# Side-chain swaps in a minibinder against an ArsR/SmtB transcription factor

Target, an ArsR/SmtB family transcription factor from Actinomycetes: MVRRISIDERAELLPEPPVAELTLTTVLAALADPVRLTLLRVIADAGDGPIDCGDCAAAAPDITRSESTISHHYKVLRDAGITRTHKQGRHRIIEIRRGDVEARFPGLLDAVLAAPGPGA

Starting binder, 79 residues: MKEYKKYYKPLVKFYRRFAKHDKLMRVVKKLFFKEELDEFIEFLKLMIKDDKLRKIVLKNLYKYLEKDEVEEVLKRLKQ

Computed backbone of the complex, before any changes:
Amino acid sequence: MVRRISIDERAELLPEPPVAELTLTTVLAALADPVRLTLLRVIADAGDGPIDCGDCAAAAPDITRSESTISHHYKVLRDAGITRTHKQGRHRIIEIRRGDVEARFPGLLDAVLAAPGPGA
Amino acid sequence: MKEYKKYYKPLVKFYRRFAKHDKLMRVVKKLFFKEELDEFIEFLKLMIKDDKLRKIVLKNLYKYLEKDEVEEVLKRLKQ
């Protein structure tokens, strides 16, 4: 389990959609990728964060990417409104917007995270 | 109709990955029906053209939605 960290009050919140702009199609598209699901599960196992993005990626099992960058996956999750990211110095800190996603799509995130992955 | 087309491939991936996870599929189908019915219908029209997906998509409608909801979806698919 990745250790949760404090967010400095001066940390910069990266752009994210307001709760009212979340759409089901965008959220499901973001959850369709096994790398993003693995990252999301690491964050969820850490109490929805906040955790360091580097620590999250390092803790993710079986992430092998030939051309993809982890930062792209984090941006997709952020743009969908599933996570939020703070920039603190050279570090990026991520957490799940669990309350926001639940408010728009009751039961969705819990059901996705409870679904077993390949080989489970 | 506009936004769902660019998400078609990821949505099909989501569906194929999770098609057998009953609890999740029920939540997803109910949310689509309740929140984004027009987009749901357009997505279903594209999915039923794919021979590999058609039978499982239609079977899942009856499995995860109430009878009156399935009737509404089927009515809309013929439009």
């Amino acid at each position: 389990m990745v250790r949760r960290i404090s967010i400095d009050e001066r940390a910069e919140l990266l752009p994210e959609p307001p709760v009212a702009e979340l759409t089901l199609t965008t959220v499901l598209a973001a959850l369709a990728d096994p790398v993003r699901l693995t990252l999301l599960r690491v964050i969820a196992d850490a109490g929805d964060g906040p955790i360091d993005c580097g620590d999250c990626a390092a803790a993710a099992p079986d992430i092998t990417r030939s051309e993809s960058t982890i930062s792209h996956h984090y941006k997709v999750l952020r743009d969908a409104g599933i996570t939020r990211t703070h920039k603190q110095g050279r570090h990026r800190i991520i957490e799940i917007r669990r309350g926001d996603v639940e408010a728009r799509f009751p039961g969705l995130l819990d059901a996705v995270l409870a679904a077993p992955g390949p080989g489970a | 109709m506009k936004e769902y087309k660019k998400y078609y491939k990821p949505l099909v991936k989501f569906y194929r990955r999770f098609a057998k996870h009953d609890k999740l599929m029920r939540v997803v189908k109910k949310l689509f029906f309740k929140e984004e019915l027009d987009e749901f219908i357009e997505f279903l029209k594209l999915m039923i053209k794919d021979d590999k997906l058609r039978k499982i998509v239609l079977k899942n409608l009856y499995k995860y939605l109430e009878k009156d909801e399935v009737e509404e979806v089927l009515k809309r698919l013929k439009q």

The site is a largely nonpolar patch formed by two stretches of the target, Thr23 to Leu37 and Arg104 to Pro118. The binder's first helix lies mainly along the former, while its second helix meets leucines from both. All structures here are computed, and every change in binding is a prediction rather than a measurement. Each round applies one or more swaps to the running best and is compared with it.

## Helix 1 and the loop after it

Round 1 makes Ala19Pro, and the binder is predicted to bind more weakly. Neither side chain keeps contact with the target, but binder Tyr7 loses its hold on target Ala29. Proline restricts the backbone and cannot donate a backbone hydrogen bond, so it may disturb how the preceding helix sits.

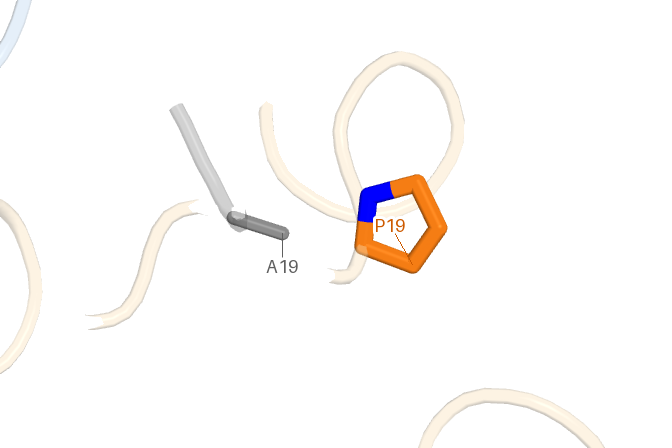
Ala19Pro with the old binder overlaid on the new pose, the old side chain gray and the new one orange; target residues, blue in these close-ups, are too distant to appear. Throughout, dashed lines are the polar contacts of just the one model drawn; the text goes by what most predictions agree on, which may be fewer bonds.

With Phe14Glu in round 2, predicted affinity falls sharply. The binder's phenylalanine rests against target Leu28, Leu31 and Ala32, whereas the variant has no reliable placement on the target. Burying a carboxylate among these nonpolar groups would probably cost water contacts that they cannot replace.

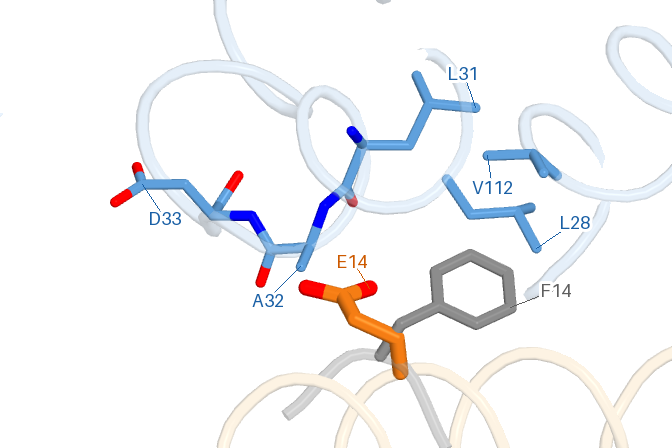
Phe14Glu overlaid on the earlier pose, with target Leu28, Leu31, Ala32, Asp33 and Val112.

Round 3, Phe14Val, is also expected to hurt badly, and again the binding mode is uncertain. Valine is nonpolar, so charge cannot be the whole explanation at this position. Spanning target Leu28, Leu31 and Ala32 seems to take the reach and broad face of the ring. The starting design remains the running best.

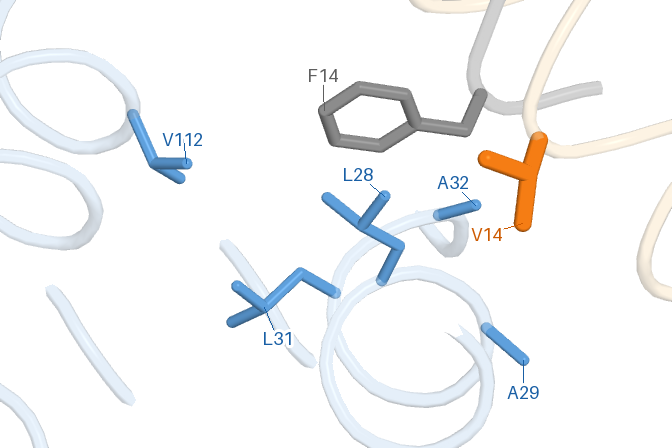
Phe14Val beside target Leu28, Ala29, Leu31, Ala32 and Val112.

After Tyr15Phe in round 4, the design is predicted to bind more tightly. The swap removes only a hydroxyl, and neither ring stays in touch with the target, so the contacts do not explain the gain. Phe15 is carried forward.

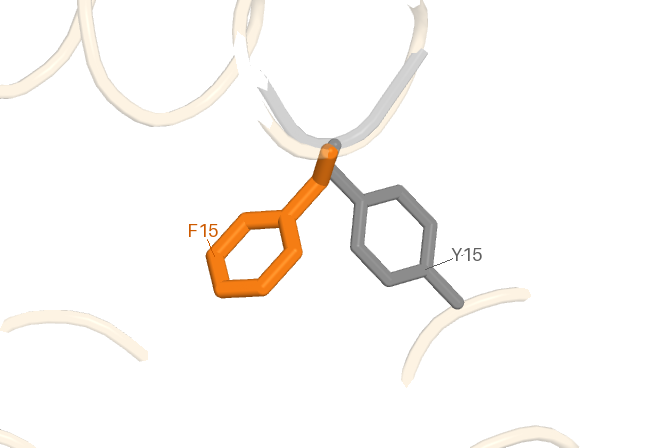
Tyr15Phe, with no target residue near enough to draw.

## Around target Leu24, Thr25 and Leu28

Round 5 tries Phe32Leu, and predicted affinity is essentially unchanged. Binder Phe32 touches target Leu24 and Leu28, while the smaller leucine reaches only Leu24. An aromatic ring therefore appears optional here, and the contact with Leu28 may add little. The running best keeps Phe32.

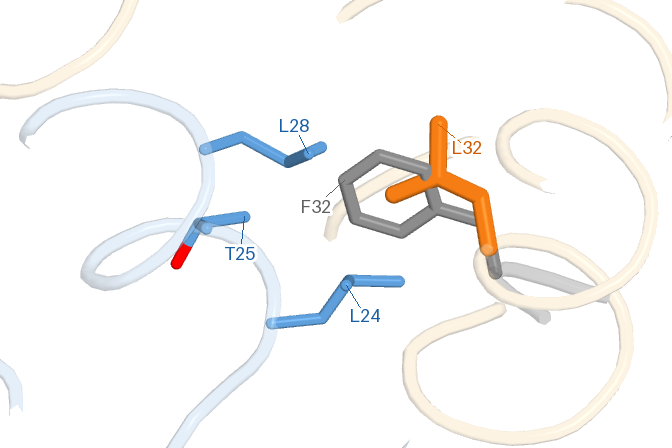
Phe32Leu beside target Leu24, Thr25 and Leu28.

Leu11Ile, in round 6, is expected to help. The binder's leucine touches target Leu28, and isoleucine keeps that contact while adding Thr25. The two side chains are the same size, but isoleucine branches closer to the backbone, which may fit better against the methyl-bearing threonine. Ile11 joins the running best.

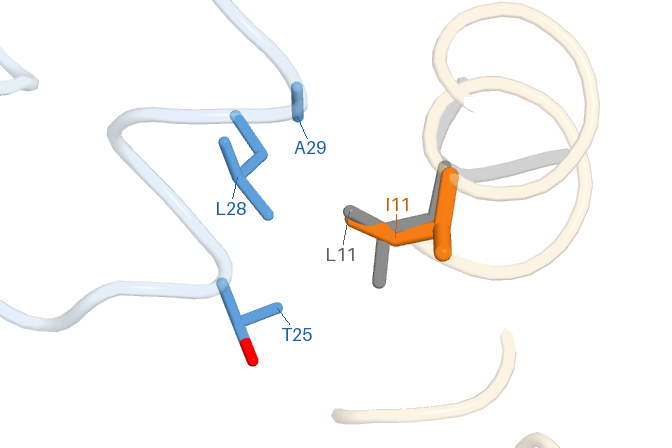
Leu11Ile beside target Thr25, Leu28 and Ala29.

## Binder positions away from the site

Round 7 combines Lys2Gly+Leu61Ile, and predicted affinity rises. Binder position 2 begins helix 1 and position 61 lies in helix 4, and neither has lasting contact with the target before or after. The contacts offer no explanation, and the gain cannot be assigned to either swap alone. Both are kept.

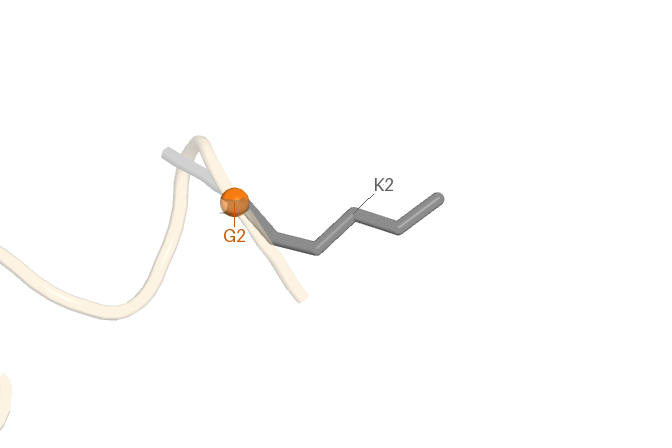
Lys2Gly, with no target residue within drawing distance.

## Helix 2, its following loop and the neighbouring helix 1

Glu35Gln in round 8 leaves predicted binding about where it was. At the end of binder helix 2, glutamate only grazes target Arg104. Glutamine, whose amide can donate a hydrogen bond, bonds to the Arg104 backbone and leans on target Phe105. These additions bring no clear benefit, perhaps because they are offset by losing a negative charge near the arginine. Glu35 stays.

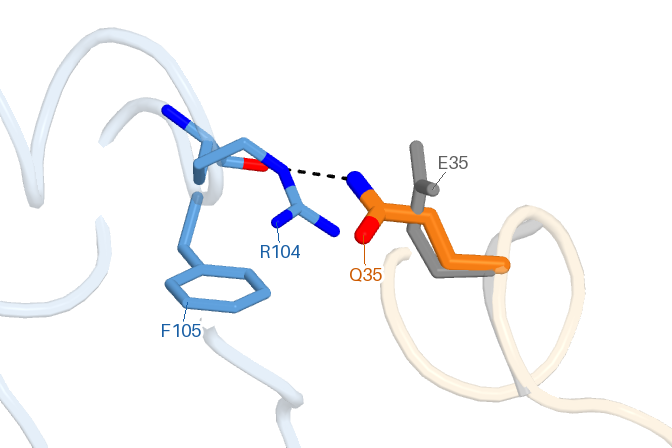
Glu35Gln beside target Arg104 and Phe105.

In round 9, Lys13Asn+Phe32Ile is predicted to bind far more weakly. Binder Lys13 rests on target Ala32 in the running best, but the shorter asparagine only brushes it. Ile32 loses target Leu28 and scarcely reaches Leu24.

The changes spread further. Binder Tyr7, Ile11 and Val27 pick up target Thr26, Ala29 and Gly107, respectively, while binder Glu36 loses its contact with target Thr23 and its hydrogen bonds to Thr25. This suggests a shifted pose, though either swap could be responsible. Neither is kept.

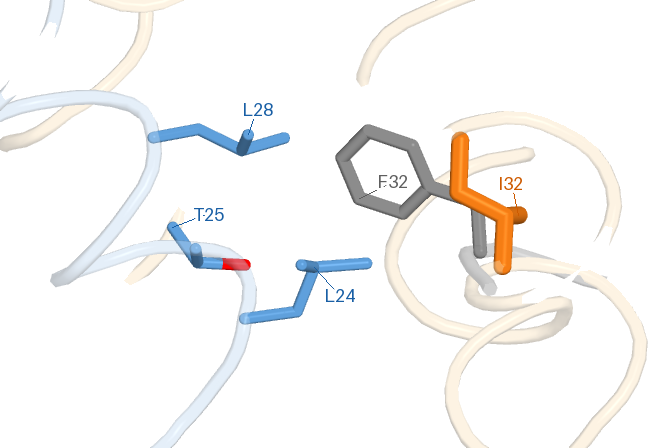
Phe32Ile beside target Leu24, Thr25 and Leu28.

Round 10 makes Glu36Leu, and predicted affinity drops steeply. From the loop after helix 2, binder Glu36 lies against target Thr23 and Leu24, and it hydrogen bonds to the backbone of Leu24 and Thr25 and to the Thr25 side chain. The leucine variant yields no dependable pose. A carboxylate is well suited to capping exposed backbone NH groups where a helix begins, as one does here in the target. Leucine cannot do this, which likely accounts for the loss.

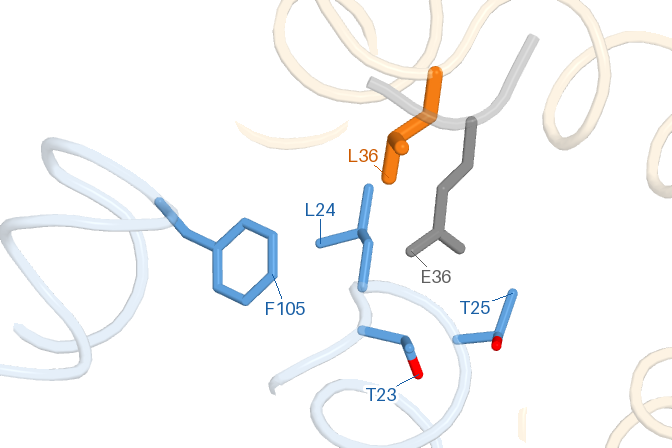
Glu36Leu beside target Thr23, Leu24, Thr25 and Phe105.

## The nonpolar faces of helices 1 and 2

Tyr4Trp+Phe14Arg, in round 11, is expected to hurt severely. Binder Tyr4 has no persistent target contact, whereas Phe14 covers target Leu28, Leu31 and Ala32. The variant cannot be placed with confidence. Arginine has length but brings a charge to a nonpolar patch, and rounds 2 and 3 make it the likelier cause, although Trp4 is not tested alone.

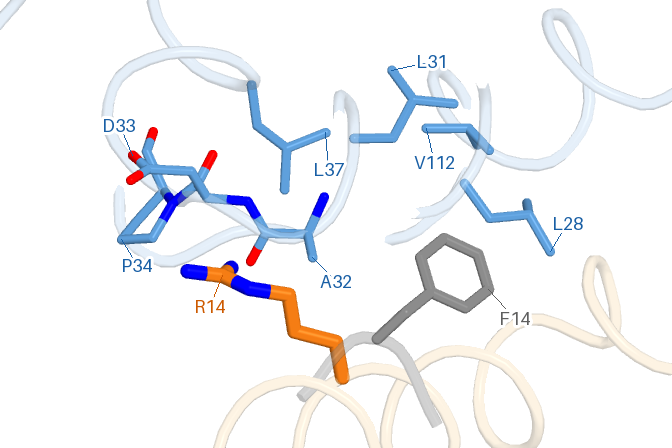
Phe14Arg overlaid on the earlier pose, with target Leu28, Leu31, Ala32, Asp33, Pro34, Leu37 and Val112.

Round 12 pairs Val27Ile+Phe32Glu, and the result is predicted to bind much more weakly. In the running best, binder Val27 meets target Leu108, and binder Phe32 meets target Leu24 and Leu28. No trustworthy arrangement emerges for the variant. Since leucine is tolerated at position 32, placing a charge against the target's leucines is a plausible cause, but crowding by the larger Ile27 cannot be excluded.

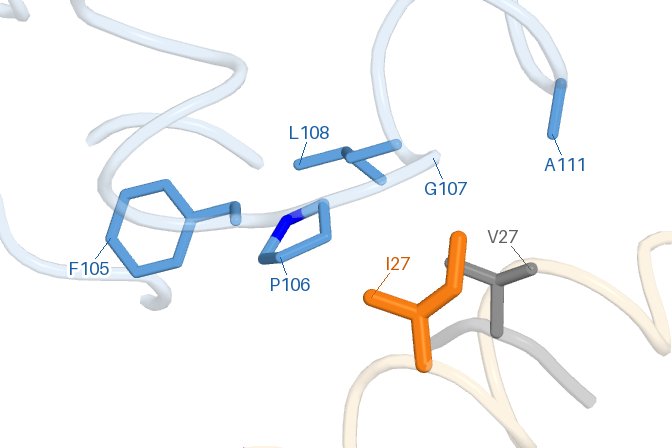
Val27Ile overlaid on the earlier pose, with target Phe105, Pro106, Gly107, Leu108 and Ala111.

With Ile11Gly in round 13, predicted affinity falls a long way, and the pose is unresolved. Glycine has no side chain to fill the space against target Thr25 and Leu28, and its flexibility may also loosen binder helix 1. Together with round 6, this suggests that both bulk and shape matter here. The running best is still the design from round 7.

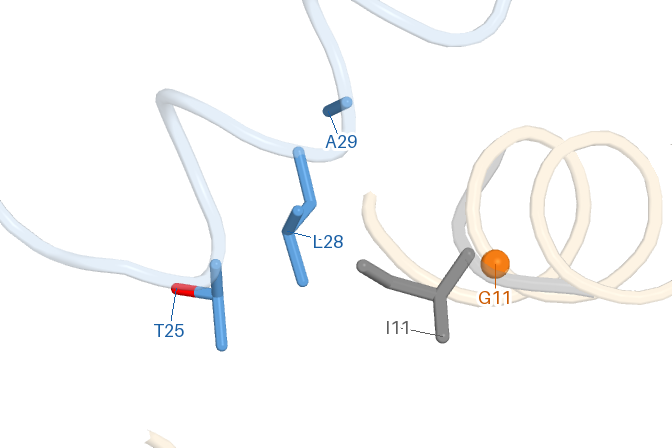
Ile11Gly beside target Thr25, Leu28 and Ala29.

## Near target Ala32 and Pro34

Round 14, Arg17Ser, is expected to hurt greatly. Binder Arg17 lies against target Pro34, while serine loses that contact and touches target Pro118 instead. Arginine shows no steady salt bridge here, so its value may lie in a long side chain that covers the proline ring. Serine is also less inclined to form a helix.

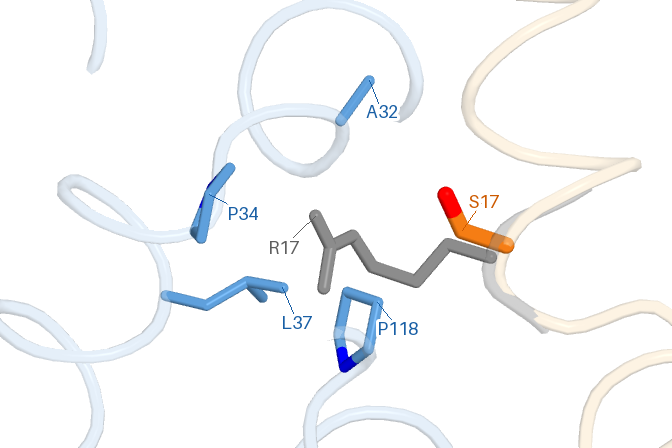
Arg17Ser beside target Ala32, Pro34, Leu37 and Pro118.

For Lys13Glu+Arg17Met in round 15, predicted affinity falls. Binder Glu13 keeps the contact that lysine makes with target Ala32. Met17 touches target Ala32 and Pro118 but, like serine, misses Pro34. The smaller loss than in round 14 would fit a long side chain partly standing in for arginine. The pair also makes the binder more negative near target Asp33, however, and the two effects cannot be separated. Neither swap is adopted.

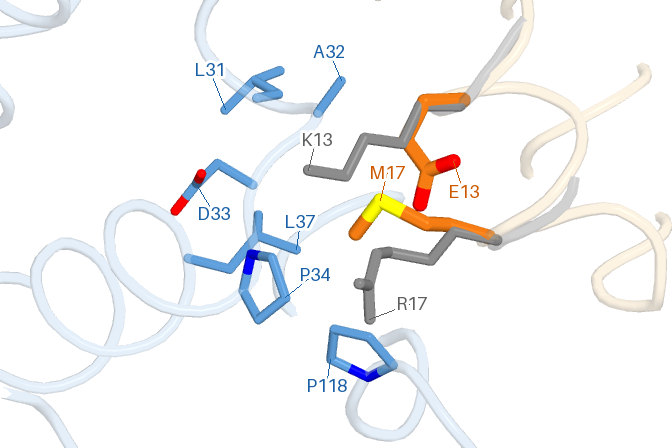
Arg17Met and Lys13Glu beside target Leu31, Ala32, Asp33, Pro34, Leu37 and Pro118.

## Helix 1 outside the contact face

Round 16 applies Gly2Lys+Phe15Tyr, and the design is predicted to bind about as tightly as before. Both swaps restore starting residues, and neither position holds a contact with the target, although binder Tyr7 gains a hydrogen bond to target Thr26. With Ile11 and Ile61 present, Gly2 and Phe15 seem dispensable as a pair, which argues for caution about the gain in round 4. The running best is unchanged.

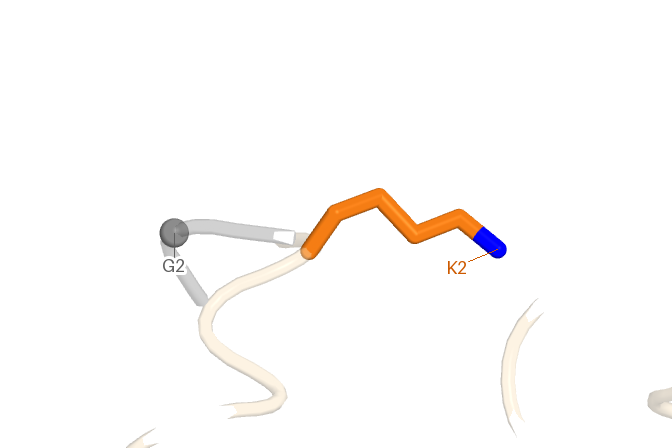
Gly2Lys with the old binder overlaid on the new pose and no target residue close enough to show.

## What this target wants from a binder

The best design overall comes from round 7: MGEYKKYYKPIVKFFRRFAKHDKLMRVVKKLFFKEELDEFIEFLKLMIKDDKLRKIVLKNIYKYLEKDEVEEVLKRLKQ

It carries Lys2Gly+Leu11Ile+Tyr15Phe+Leu61Ile, has a confidently modelled interface, and is predicted to bind far more tightly than the start. Of the changed residues, only Ile11 touches the target.

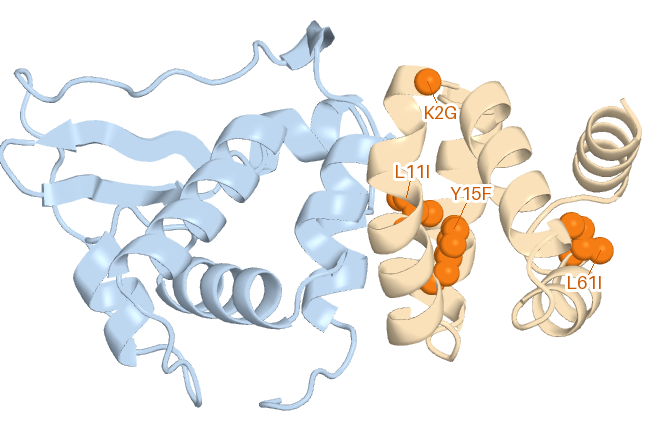
The whole final complex, with the target pale blue, the binder pale orange and side chains that differ from the start as orange spheres.

The predictions favor a nonpolar core around target Leu28. Binder position 14 does best with phenylalanine spanning target Leu28, Leu31 and Ala32, and position 11 with isoleucine against target Thr25 and Leu28. Position 32 accepts phenylalanine or leucine against target Leu24. At the edges, they favor glutamate at binder position 36, hydrogen bonding to target Leu24 and Thr25, and arginine at position 17, covering target Pro34.

Other contacts persist from the start without being tested individually. Binder Tyr7 and Pro10 meet target Ala29, and binder Phe18 and His21 meet target Ala115. Along helix 2, binder Leu24, Val27, Val28 and Leu31 cover target Val112, Leu108, Leu28 and Phe105, respectively.

The predictions argue against charges in the nonpolar core, small side chains at binder positions 11, 14 and 17, a nonpolar replacement for Glu36, and proline at position 19. They also suggest that an added hydrogen bond, such as that from binder Gln35, need not tighten binding.